Engineer: The target is a fimbria/pilus periplasmic chaperone from Escherichia coli.

Target sequence: GKTSIFSHPVYLFLRKFSLQDSRGGSGNKKTPFIITPPLFKLDPDKNNVLRIVNIEDTLPKDRESVYWINVKAIPAKSAENENKNVLQIAVRTRLKLFYRPKGLPGSNLEAMKQLRFQCQNNQIVVNNDSAYNLTFNQFSINGQKIERAGMVLAKGKLNINLPAGTGNAHEVKYSIINDFGVAGEMLTKPIN

Starting minibinder: MKATARKKGDFLEFELEDNLINVEEIEIKQKKRKDPNSIALELKFKDKDGKVLAKAEIEAVIN

Structure prediction before any mutation:
């Protein structure tokens, strides 16, 4: 045909990132998960399956936990066709995953309605007393939007800097990404 | 489904913004592409029963 299809193998490396662990730390603790296989060659038009295995069952049973994995794809042809000064560009995909124990009280939708907001030290403190991690879709303070407000962990807090020029911060409007990856309703809460 | 991309040294990094719950398998397929300097991947995220919870497609041109 007139259209050329180019395919070459890639190498995938799997690395787990630190997990925010409610039991005593962040960043440096090993996760209870392994990812198999840790390395494989993926030929064109082929697929492979990665399995995430919980080997220690040590995560809290009363709240969601979050962890990240990293899937790095490196073209095999770039190693063979290293044109001396051609850079080796890899594609790294960082994935945020939740572990949700069975039997948590309430729901993600109920949890999003329970957020509380306080103003302290020129920041908005977001308080999440629920068992669910809550990821913001939209977030505004006194009508001023905050890009990428982030996520407040189950039974945790999140600090958000007030934008410059925000006077007496009194109101947050927000929506939360639900279990299906879709934004829920916009909610309005006072800032105490 | 939504992804942000940024250059990190010798990497193009894609961060998927969807929150995926209790994923136990990730199926990765290398897709066909027209550009010899590109990477094209399809990811399917599955739960313990093999149900596909979400799909993502990632394509990057490598220069």
């Amino acid at each position: 045909g007139k259209t050329s299809i180019f395919s070459h193998p890639v190498y995938l490396f799997l690395r787990k990132f630190s997990l925010q662990d409610s039991r005593g730390g962040s960043g440096n603790k090993k996760t209870p998960f392994i990812i198999t296989p840790p390395l494989f060659k993926l030929d064109p038009d082929k697929n492979n399956v990665l399995r995430i295995v919980n080997i220690e069952d040590t995560l809290p049973k009363d709240r969601e936990s979050v962890y990240w994995i990293n899937v790095k794809a490196i073209p095999a042809k770039s190693a063979e066709n290293e044109n001396k000064n051609v850079l080796q560009i890899a594609v790294r995909t960082r994935l945020k995953l939740f572990y949700r124990p069975k039997g948590l009280p309430g729901s993600n939708l109920e949890a999003m309605k329970q957020l509380r907001f306080q103003c302290q030290n020129n920041q908005i403190v977001v308080n999440n007393d629920s068992a669910y991690n809550l990821t913001f879709n939209q977030f505004s303070i006194n009508g001023q939007k905050i890009e990428r407000a982030g996520m407040v962990l189950a039974k945790g807090k999140l600090n958000i800097n007030l934008p410059a020029g925000t006077g007496n911060a009194h109101e947050v409007k927000y929506s939360i990404i639900n279990d299906f990856g879709v934004a829920g309703e916009m909610l309005t809460k006072p800032i105490n | 489904m939504k992804a942000t991309a940024r250059k990190k040294g010798d990497f193009l990094e894609f961060e998927l913004e969807d929150n995926l719950i209790n994923v136990e398998e990730i199926e990765i397929k290398q897709k066909k592409r027209k550009d010899p300097n590109s990477i094209a991947l399809e990811l399917k995220f599955k739960d313990k029963d093999g149900k596909v919870l979400a799909k993502a497609e990632i394509e990057a041109v490598i220069n």

Analyst: The structures and the changes in binding all come from computational predictions, and none is measured.

Engineer: Is the binder's Phe11His/Glu24Asp mutant worse at binding than the starting design?

Analyst: No, they're predicted to be comparable. On binder strand 2, His11 lies against target Ala90 and Arg92, as phenylalanine does. On strand 4, Asp24 keeps the backbone hydrogen bonding to target Ile52, which needs no particular side chain. The starting design remains the current lead.

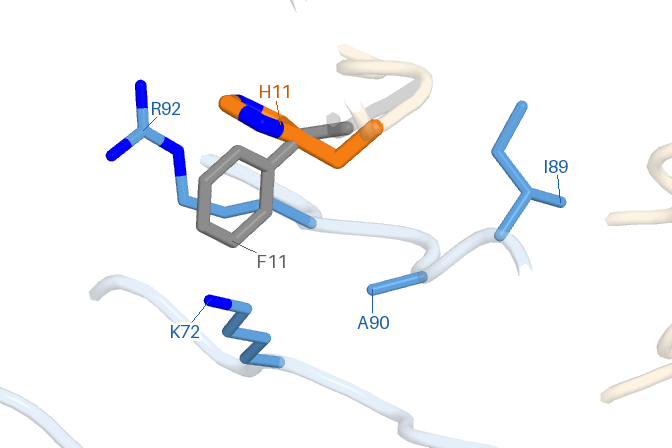
Phe11His beside target Ala90 and Arg92, with the old side chain gray, the new one orange and target residues blue. Throughout, dashed lines are the polar contacts of just the one model drawn; the description keeps to bonds found in a majority of the models.

Engineer: Can you tell me whether Asn22Thr/Ile62Val damages the interface?

Analyst: Yes, predicted binding suffers badly, and no reliable bound structure emerges. In the lead, the binder's loop residue Asn22 hydrogen-bonds to the backbone of target Phe98 and Arg100, while Ile62, in another loop, touches target Pro75 and Ile89. Branched threonine may fit the first loop poorly, and valine has less reach than isoleucine, but their effects can't be separated.

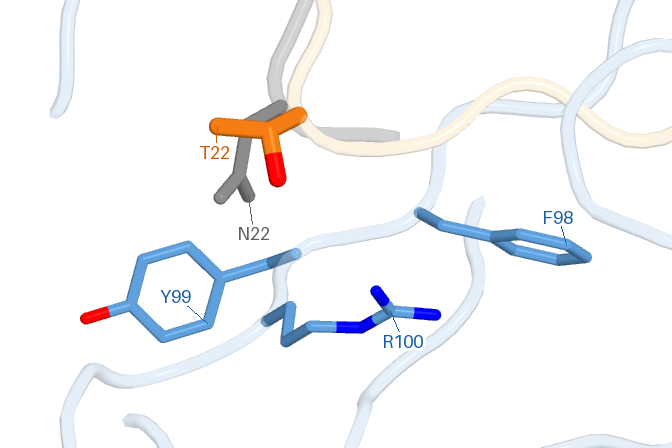
Asn22Thr with target Phe98, Tyr99 and Arg100.

Engineer: Does Leu20Ile/Asn22Phe disrupt the binder's association with the target?

Analyst: Yes, it is predicted to be severely disrupted, leaving the binder's placement uncertain. Leu20, on binder strand 3, normally rests on target Leu97 and pairs its backbone with Phe98. Isoleucine shifts the branching toward the backbone, while phenylalanine replaces the small, polar Asn22 with a bulky ring. Either could unsettle this stretch.

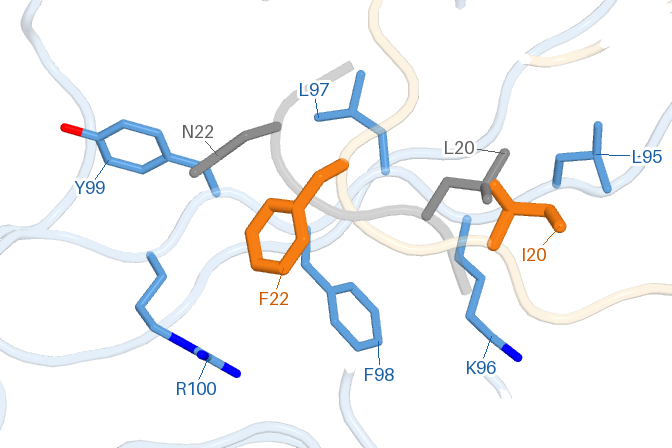
Leu20Ile/Asn22Phe alongside target Leu95 through Arg100.

Engineer: Is Phe14Trp/Asn22Ile worse at binding than the current lead?

Analyst: Yes, far worse in the prediction, with no dependable bound arrangement. Binder Phe14 sits against target Val91, with its strand 2 backbone bonded to Arg92 and Arg94. Tryptophan may crowd that spot. Losing binder Asn22 is a common thread in these steep drops, although a second mutation accompanies it each time.

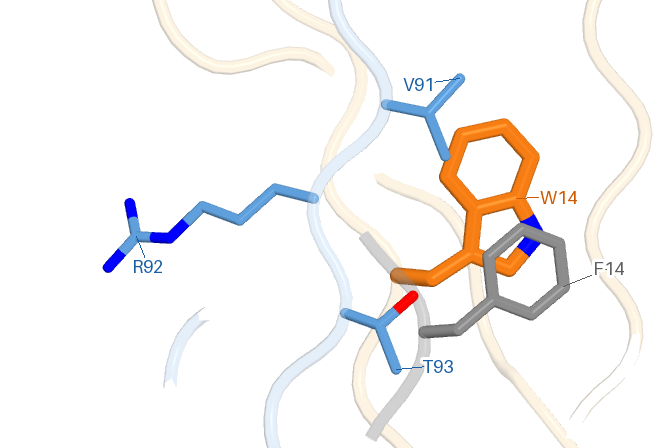
Phe14Trp next to target Val91, Arg92 and Thr93.

Engineer: Would you be able to say whether Glu27Gln/Ile28Arg harms the interface?

Analyst: Yes, binding likely suffers greatly, and the complex can't be modelled with confidence. On binder strand 4, Glu27 hydrogen-bonds to target Asn47, and Ile28 nestles against target Leu12 and Leu50. Glutamine can still hydrogen-bond, so I suspect the arginine more, since it would put a charge among hydrophobic side chains.

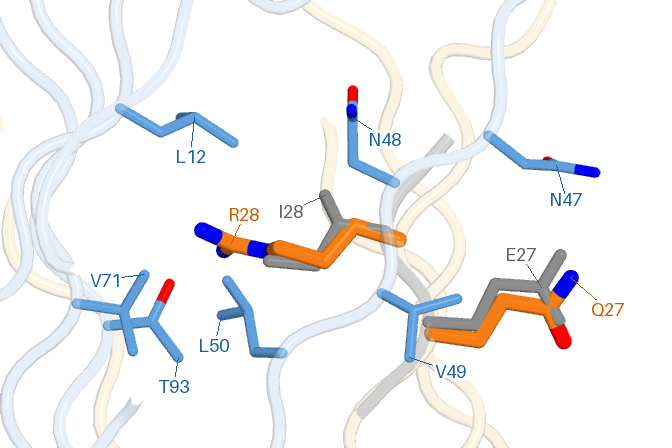
Glu27Gln/Ile28Arg near target Leu12, Asn47, Val49 and Leu50.

Engineer: Does Leu12Ile/Gln30His weaken the association?

Analyst: No, association is predicted to improve. Binder Ile12 retains leucine's backbone bonds to target Ala90 and Arg92 and adds hydrophobic contact with Ile89. At the end of strand 4, His30 gives up glutamine's hydrogen bonds to the backbone of target His8 and Asp43 but keeps the one to Leu42. Its ring adds contact with target Pro9 and Asp43, alongside Val10, Leu42 and Pro44. Nearby, binder Arg33 gains backbone pairing with target Ser7.

Better packing at either site could explain the gain. Both mutations carry forward in the new lead.

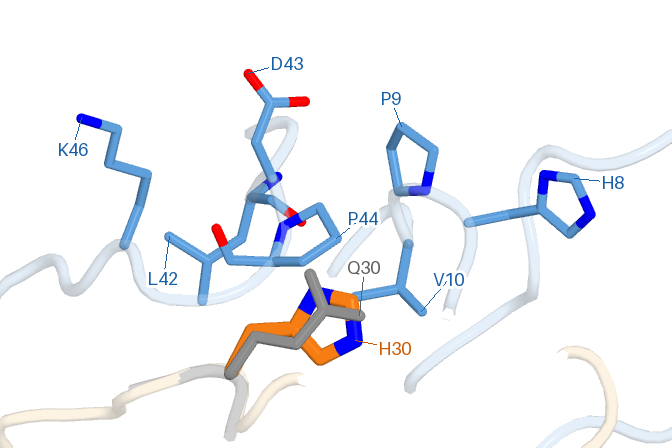
Gln30His among target His8, Pro9, Val10, Leu42, Asp43 and Pro44.

Engineer: Is the Lys7Arg/Leu43Tyr mutant a poorer binder than the current lead?

Analyst: No, it's predicted to be better. Neither old side chain touches the target consistently. Now Arg7, on binder strand 1, reaches target Ile89, while Tyr43, on strand 5, meets target Val71 and Thr93 and hydrogen-bonds to the latter. A ring tipped with a hydroxyl seems well suited to that mixed hydrophobic and polar surface, though the credit belongs to the pair. This mutant becomes the current lead.

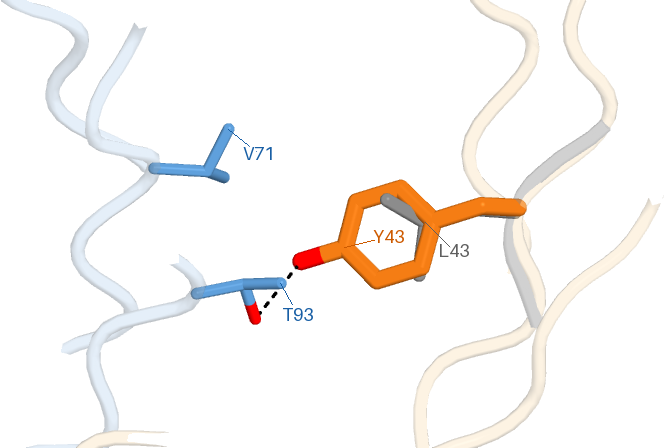
Leu43Tyr with target Val71 and Thr93.

Engineer: Can you tell whether Glu17Gly/Leu20Ile damages the interface?

Analyst: Yes, binding likely suffers. The binder's loop residue Glu17 only grazes target Ile177, and glycine loses even that. Ile20 preserves leucine's contacts with target Leu97 and Phe98, while binder Glu15 stops packing against target Arg94. These small shifts don't clearly explain the decline; glycine may make the loop too flexible, or isoleucine may fit less well.

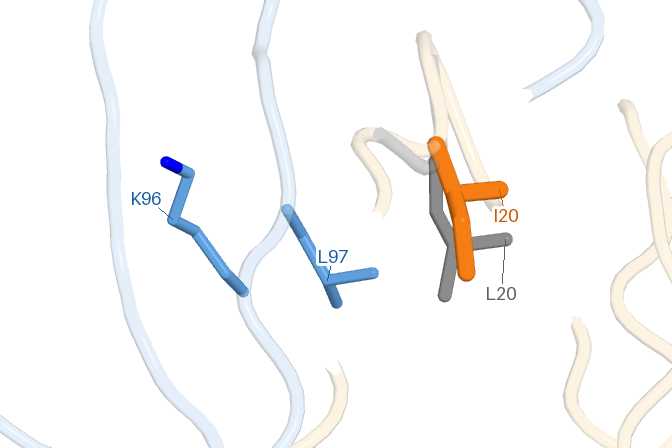
Leu20Ile beside target Lys96 and Leu97.

Engineer: Does Asp18Gln/Glu24Asp disrupt the association?

Analyst: No, predicted association is essentially unaffected. In a binder loop, Asp18 only brushes target Lys96 and Gly181. Gln18 settles against Gly181, while binder Ile12 loses touch with target Ile89. Asp24 again keeps its backbone pairing with target Ile52, suggesting that side-chain length matters little there. The lead is unchanged.

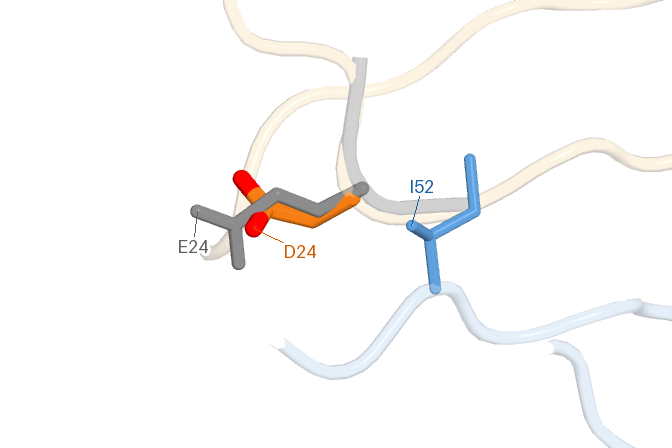
Glu24Asp next to target Ile52.

Engineer: Is Phe14Leu/Val23Tyr worse at binding than the current lead?

Analyst: Yes, worse according to the prediction. Binder Leu14 keeps phenylalanine's contact with target Val91 and its backbone bonds. In the loop, Val23 touches only target Leu97, whereas Tyr23 also reaches Ile52, Ile69 and Lys96, hydrogen-bonding to the Lys96 backbone. However, binder Leu20 loses its packing on target Leu97, and binder Asn22 its packing on Arg100. Tyrosine may gain contacts by displacing its neighbors, or leucine may fill less space than the Phe14 ring.

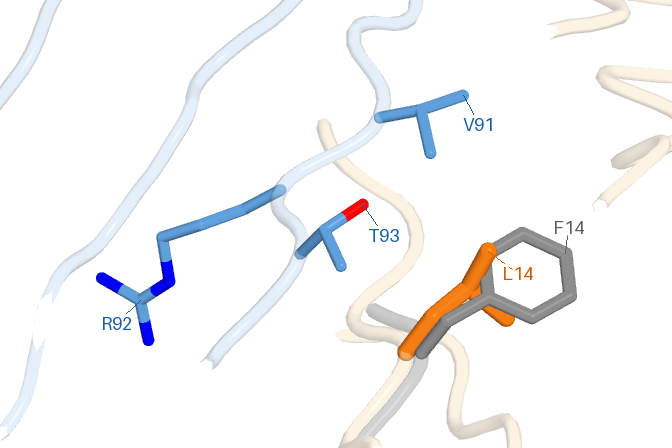
Phe14Leu with target Val91, Arg92 and Thr93.

Engineer: Could you tell me whether Glu25Asn/Lys32Val hurts the interface?

Analyst: No, binding likely holds. On binder strand 4, Asn25 stays against target Val49 but lacks glutamate's salt bridge to Arg51. In the following loop, Val32 still touches target Pro44 and Asp45, losing lysine's contact with Phe6 and backbone bond to Asp45. Binder Lys29 forms a salt bridge with target Asp45, which may compensate. Neither mutation is kept.

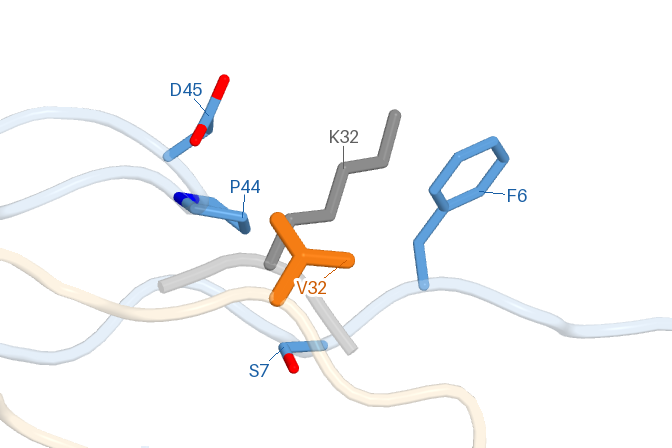
Lys32Val near target Phe6, Ser7, Pro44 and Asp45.

Engineer: Does Ile28Leu/Arg33Ala interfere with association?

Analyst: No, it is predicted to stay about the same, so the lead stands. Binder Leu28 keeps the backbone pairing with target Asn48 but not isoleucine's contact with Leu50. Ala33 loses arginine's backbone bonds to target Ser7, and binder Lys32 lets go of target Pro44 and Asp45. I infer that these loop contacts contribute little, and that position 28 tolerates another hydrophobic side chain.

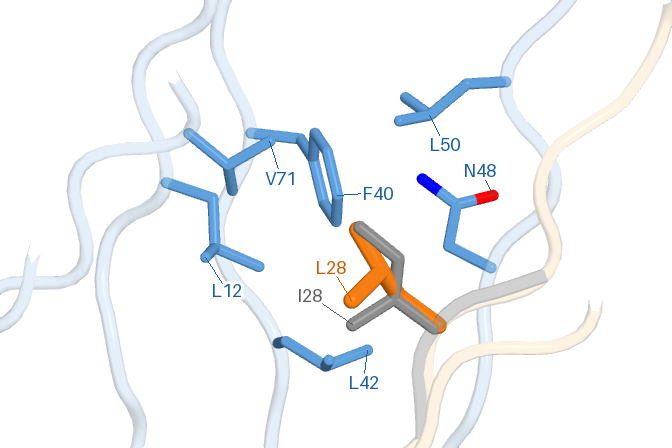
Ile28Leu among target Leu12, Phe40, Leu42, Asn48 and Leu50.

Engineer: Is Ile39Val/Leu41Arg a weaker binder than the current lead?

Analyst: Yes, it's predicted to be weaker. On binder strand 5, Ile39 rests on target Pro75 and Val91, whereas the shorter valine only skims Val91. Leu41 lightly touches target Leu12 and Ala73, and arginine keeps just a glancing contact with Ala73. Binder His30 also loses its contact with target Pro9 and its hydrogen bond to Leu42. Reduced packing and a charge near hydrophobic residues are both plausible costs.

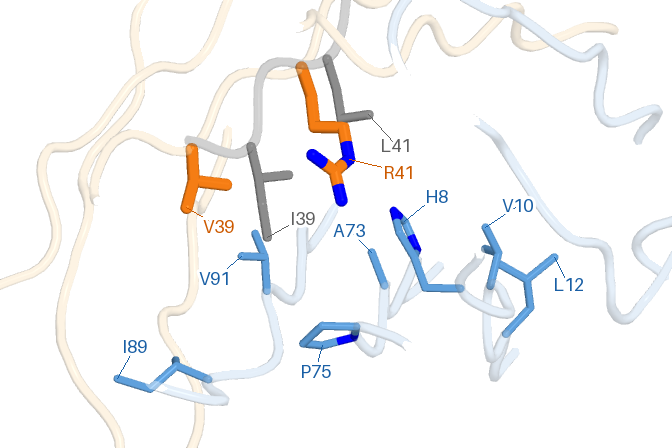
Ile39Val/Leu41Arg with target Leu12, Ala73, Pro75 and Val91.

Engineer: Would you be able to tell me whether Leu20Arg/Asn22Glu damages the interface?

Analyst: Yes, predicted binding falls sharply. Binder Arg20 abandons leucine's packing on target Leu97 and backbone pairing with Phe98. It bonds instead to target Glu64, Asn133 and Asp179, but sits near the like-charged Arg100. Glu22 has no lasting target contact, so asparagine's bonds to Phe98 and Arg100 vanish, and binder Asn19 loses its hold on target Phe98 and Thr135. Strand 3 appears to shift out of place, and new salt bridges don't rescue it.

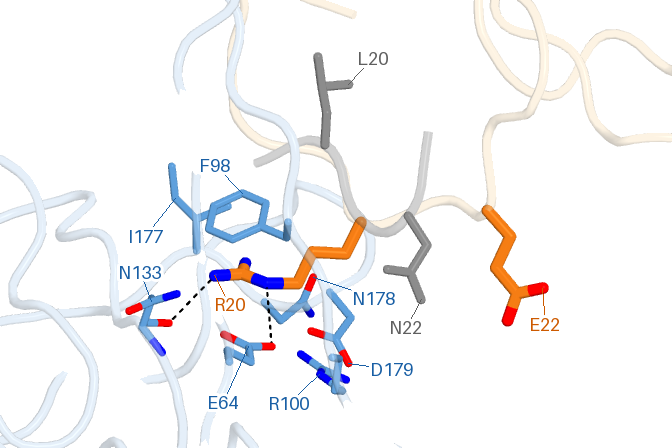
Leu20Arg/Asn22Glu near target Glu64, Phe98, Arg100, Asn133 and Asp179.

Engineer: Does Asn19Gln/Ile21Glu disrupt the association?

Analyst: Yes, heavily, in the prediction. On binder strand 3, Gln19 retains asparagine's contacts with target Phe98 and Thr135 but loses the hydrogen bond to Lys96. Ile21 normally lies against target Phe98, Arg100 and Asp179. Glu21 still touches Phe98 and forms a salt bridge with Arg100, yet it brings negative charge close to target Glu64 and Asp179. That repulsion and the lost hydrogen bond may outweigh the bridge.

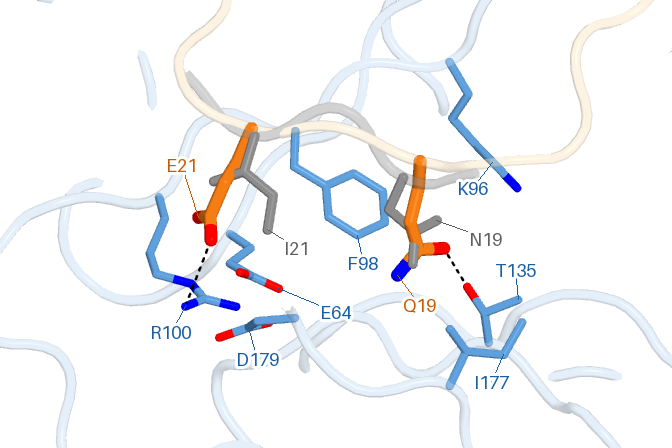
Asn19Gln/Ile21Glu with target Glu64, Lys96, Phe98, Arg100, Thr135 and Asp179.

Engineer: Is Lys32Leu/Ser38Ile worse at binding than the current lead?

Analyst: No, their predicted binding is similar. Binder Leu32 keeps lysine's contact with target Phe6 but drops Pro44 and Asp45, and binder Lys29 again forms a salt bridge to Asp45. On strand 5, Ile38 only grazes target Ser7, just as serine does. Both positions seem peripheral, and the lead stays.

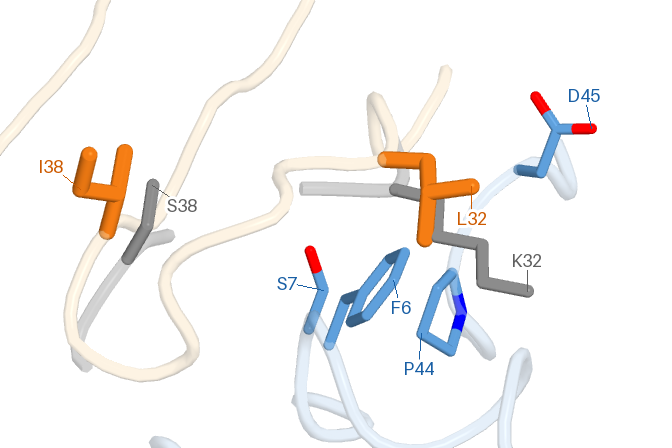
Lys32Leu/Ser38Ile beside target Phe6, Ser7, Pro44 and Asp45.

Engineer: Which design comes out best overall?

Analyst: The one carrying Lys7Arg/Leu12Ile/Gln30His/Leu43Tyr. Its interface is modelled with confidence, and its predicted binding is far better than the starting design's.

Final sequence: MKATARRKGDFIEFELEDNLINVEEIEIKHKKRKDPNSIALEYKFKDKDGKVLAKAEIEAVIN

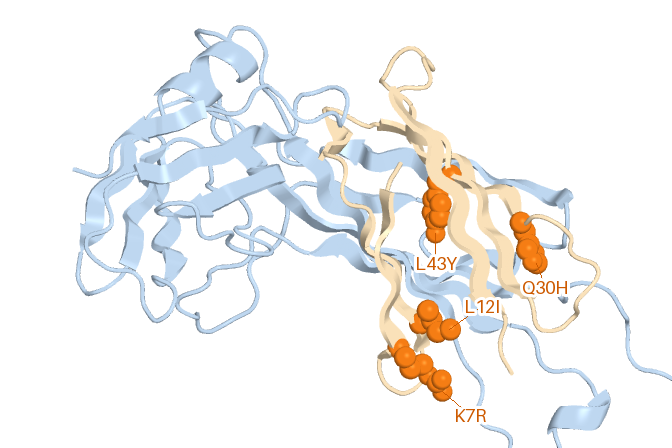
The whole final complex, with the target pale blue, the binder pale orange and side chains that differ from the start as orange spheres.

Engineer: What does this target want from a binder?

Analyst: The predictions favor backbone pairing along exposed target strands: binder strand 2 with target Ala90 to Arg94, strand 3 with Phe98, and strand 4 with Asp45 to Ile52. Hydrophobic side chains accompany that pairing at binder positions 12, 14, 20, 21, 28 and 39. The gains come with binder Ile12 and Arg7 against target Ile89, His30 by target Pro9 and Leu42, and Tyr43 reaching target Val71 and Thr93.

Because the mutations come in pairs, individual preferences are inferences. Still, the predictions favor keeping binder Asn19 through Val23 intact, especially the small, polar side chains of Asn19 and Asn22. Binder positions 11, 18, 24, 25, 32, 33 and 38 look more forgiving. They argue against resizing binder Phe14, shortening Ile39, or putting charge at the hydrophobic positions 20, 21, 28 and 41, even where a salt bridge is on offer.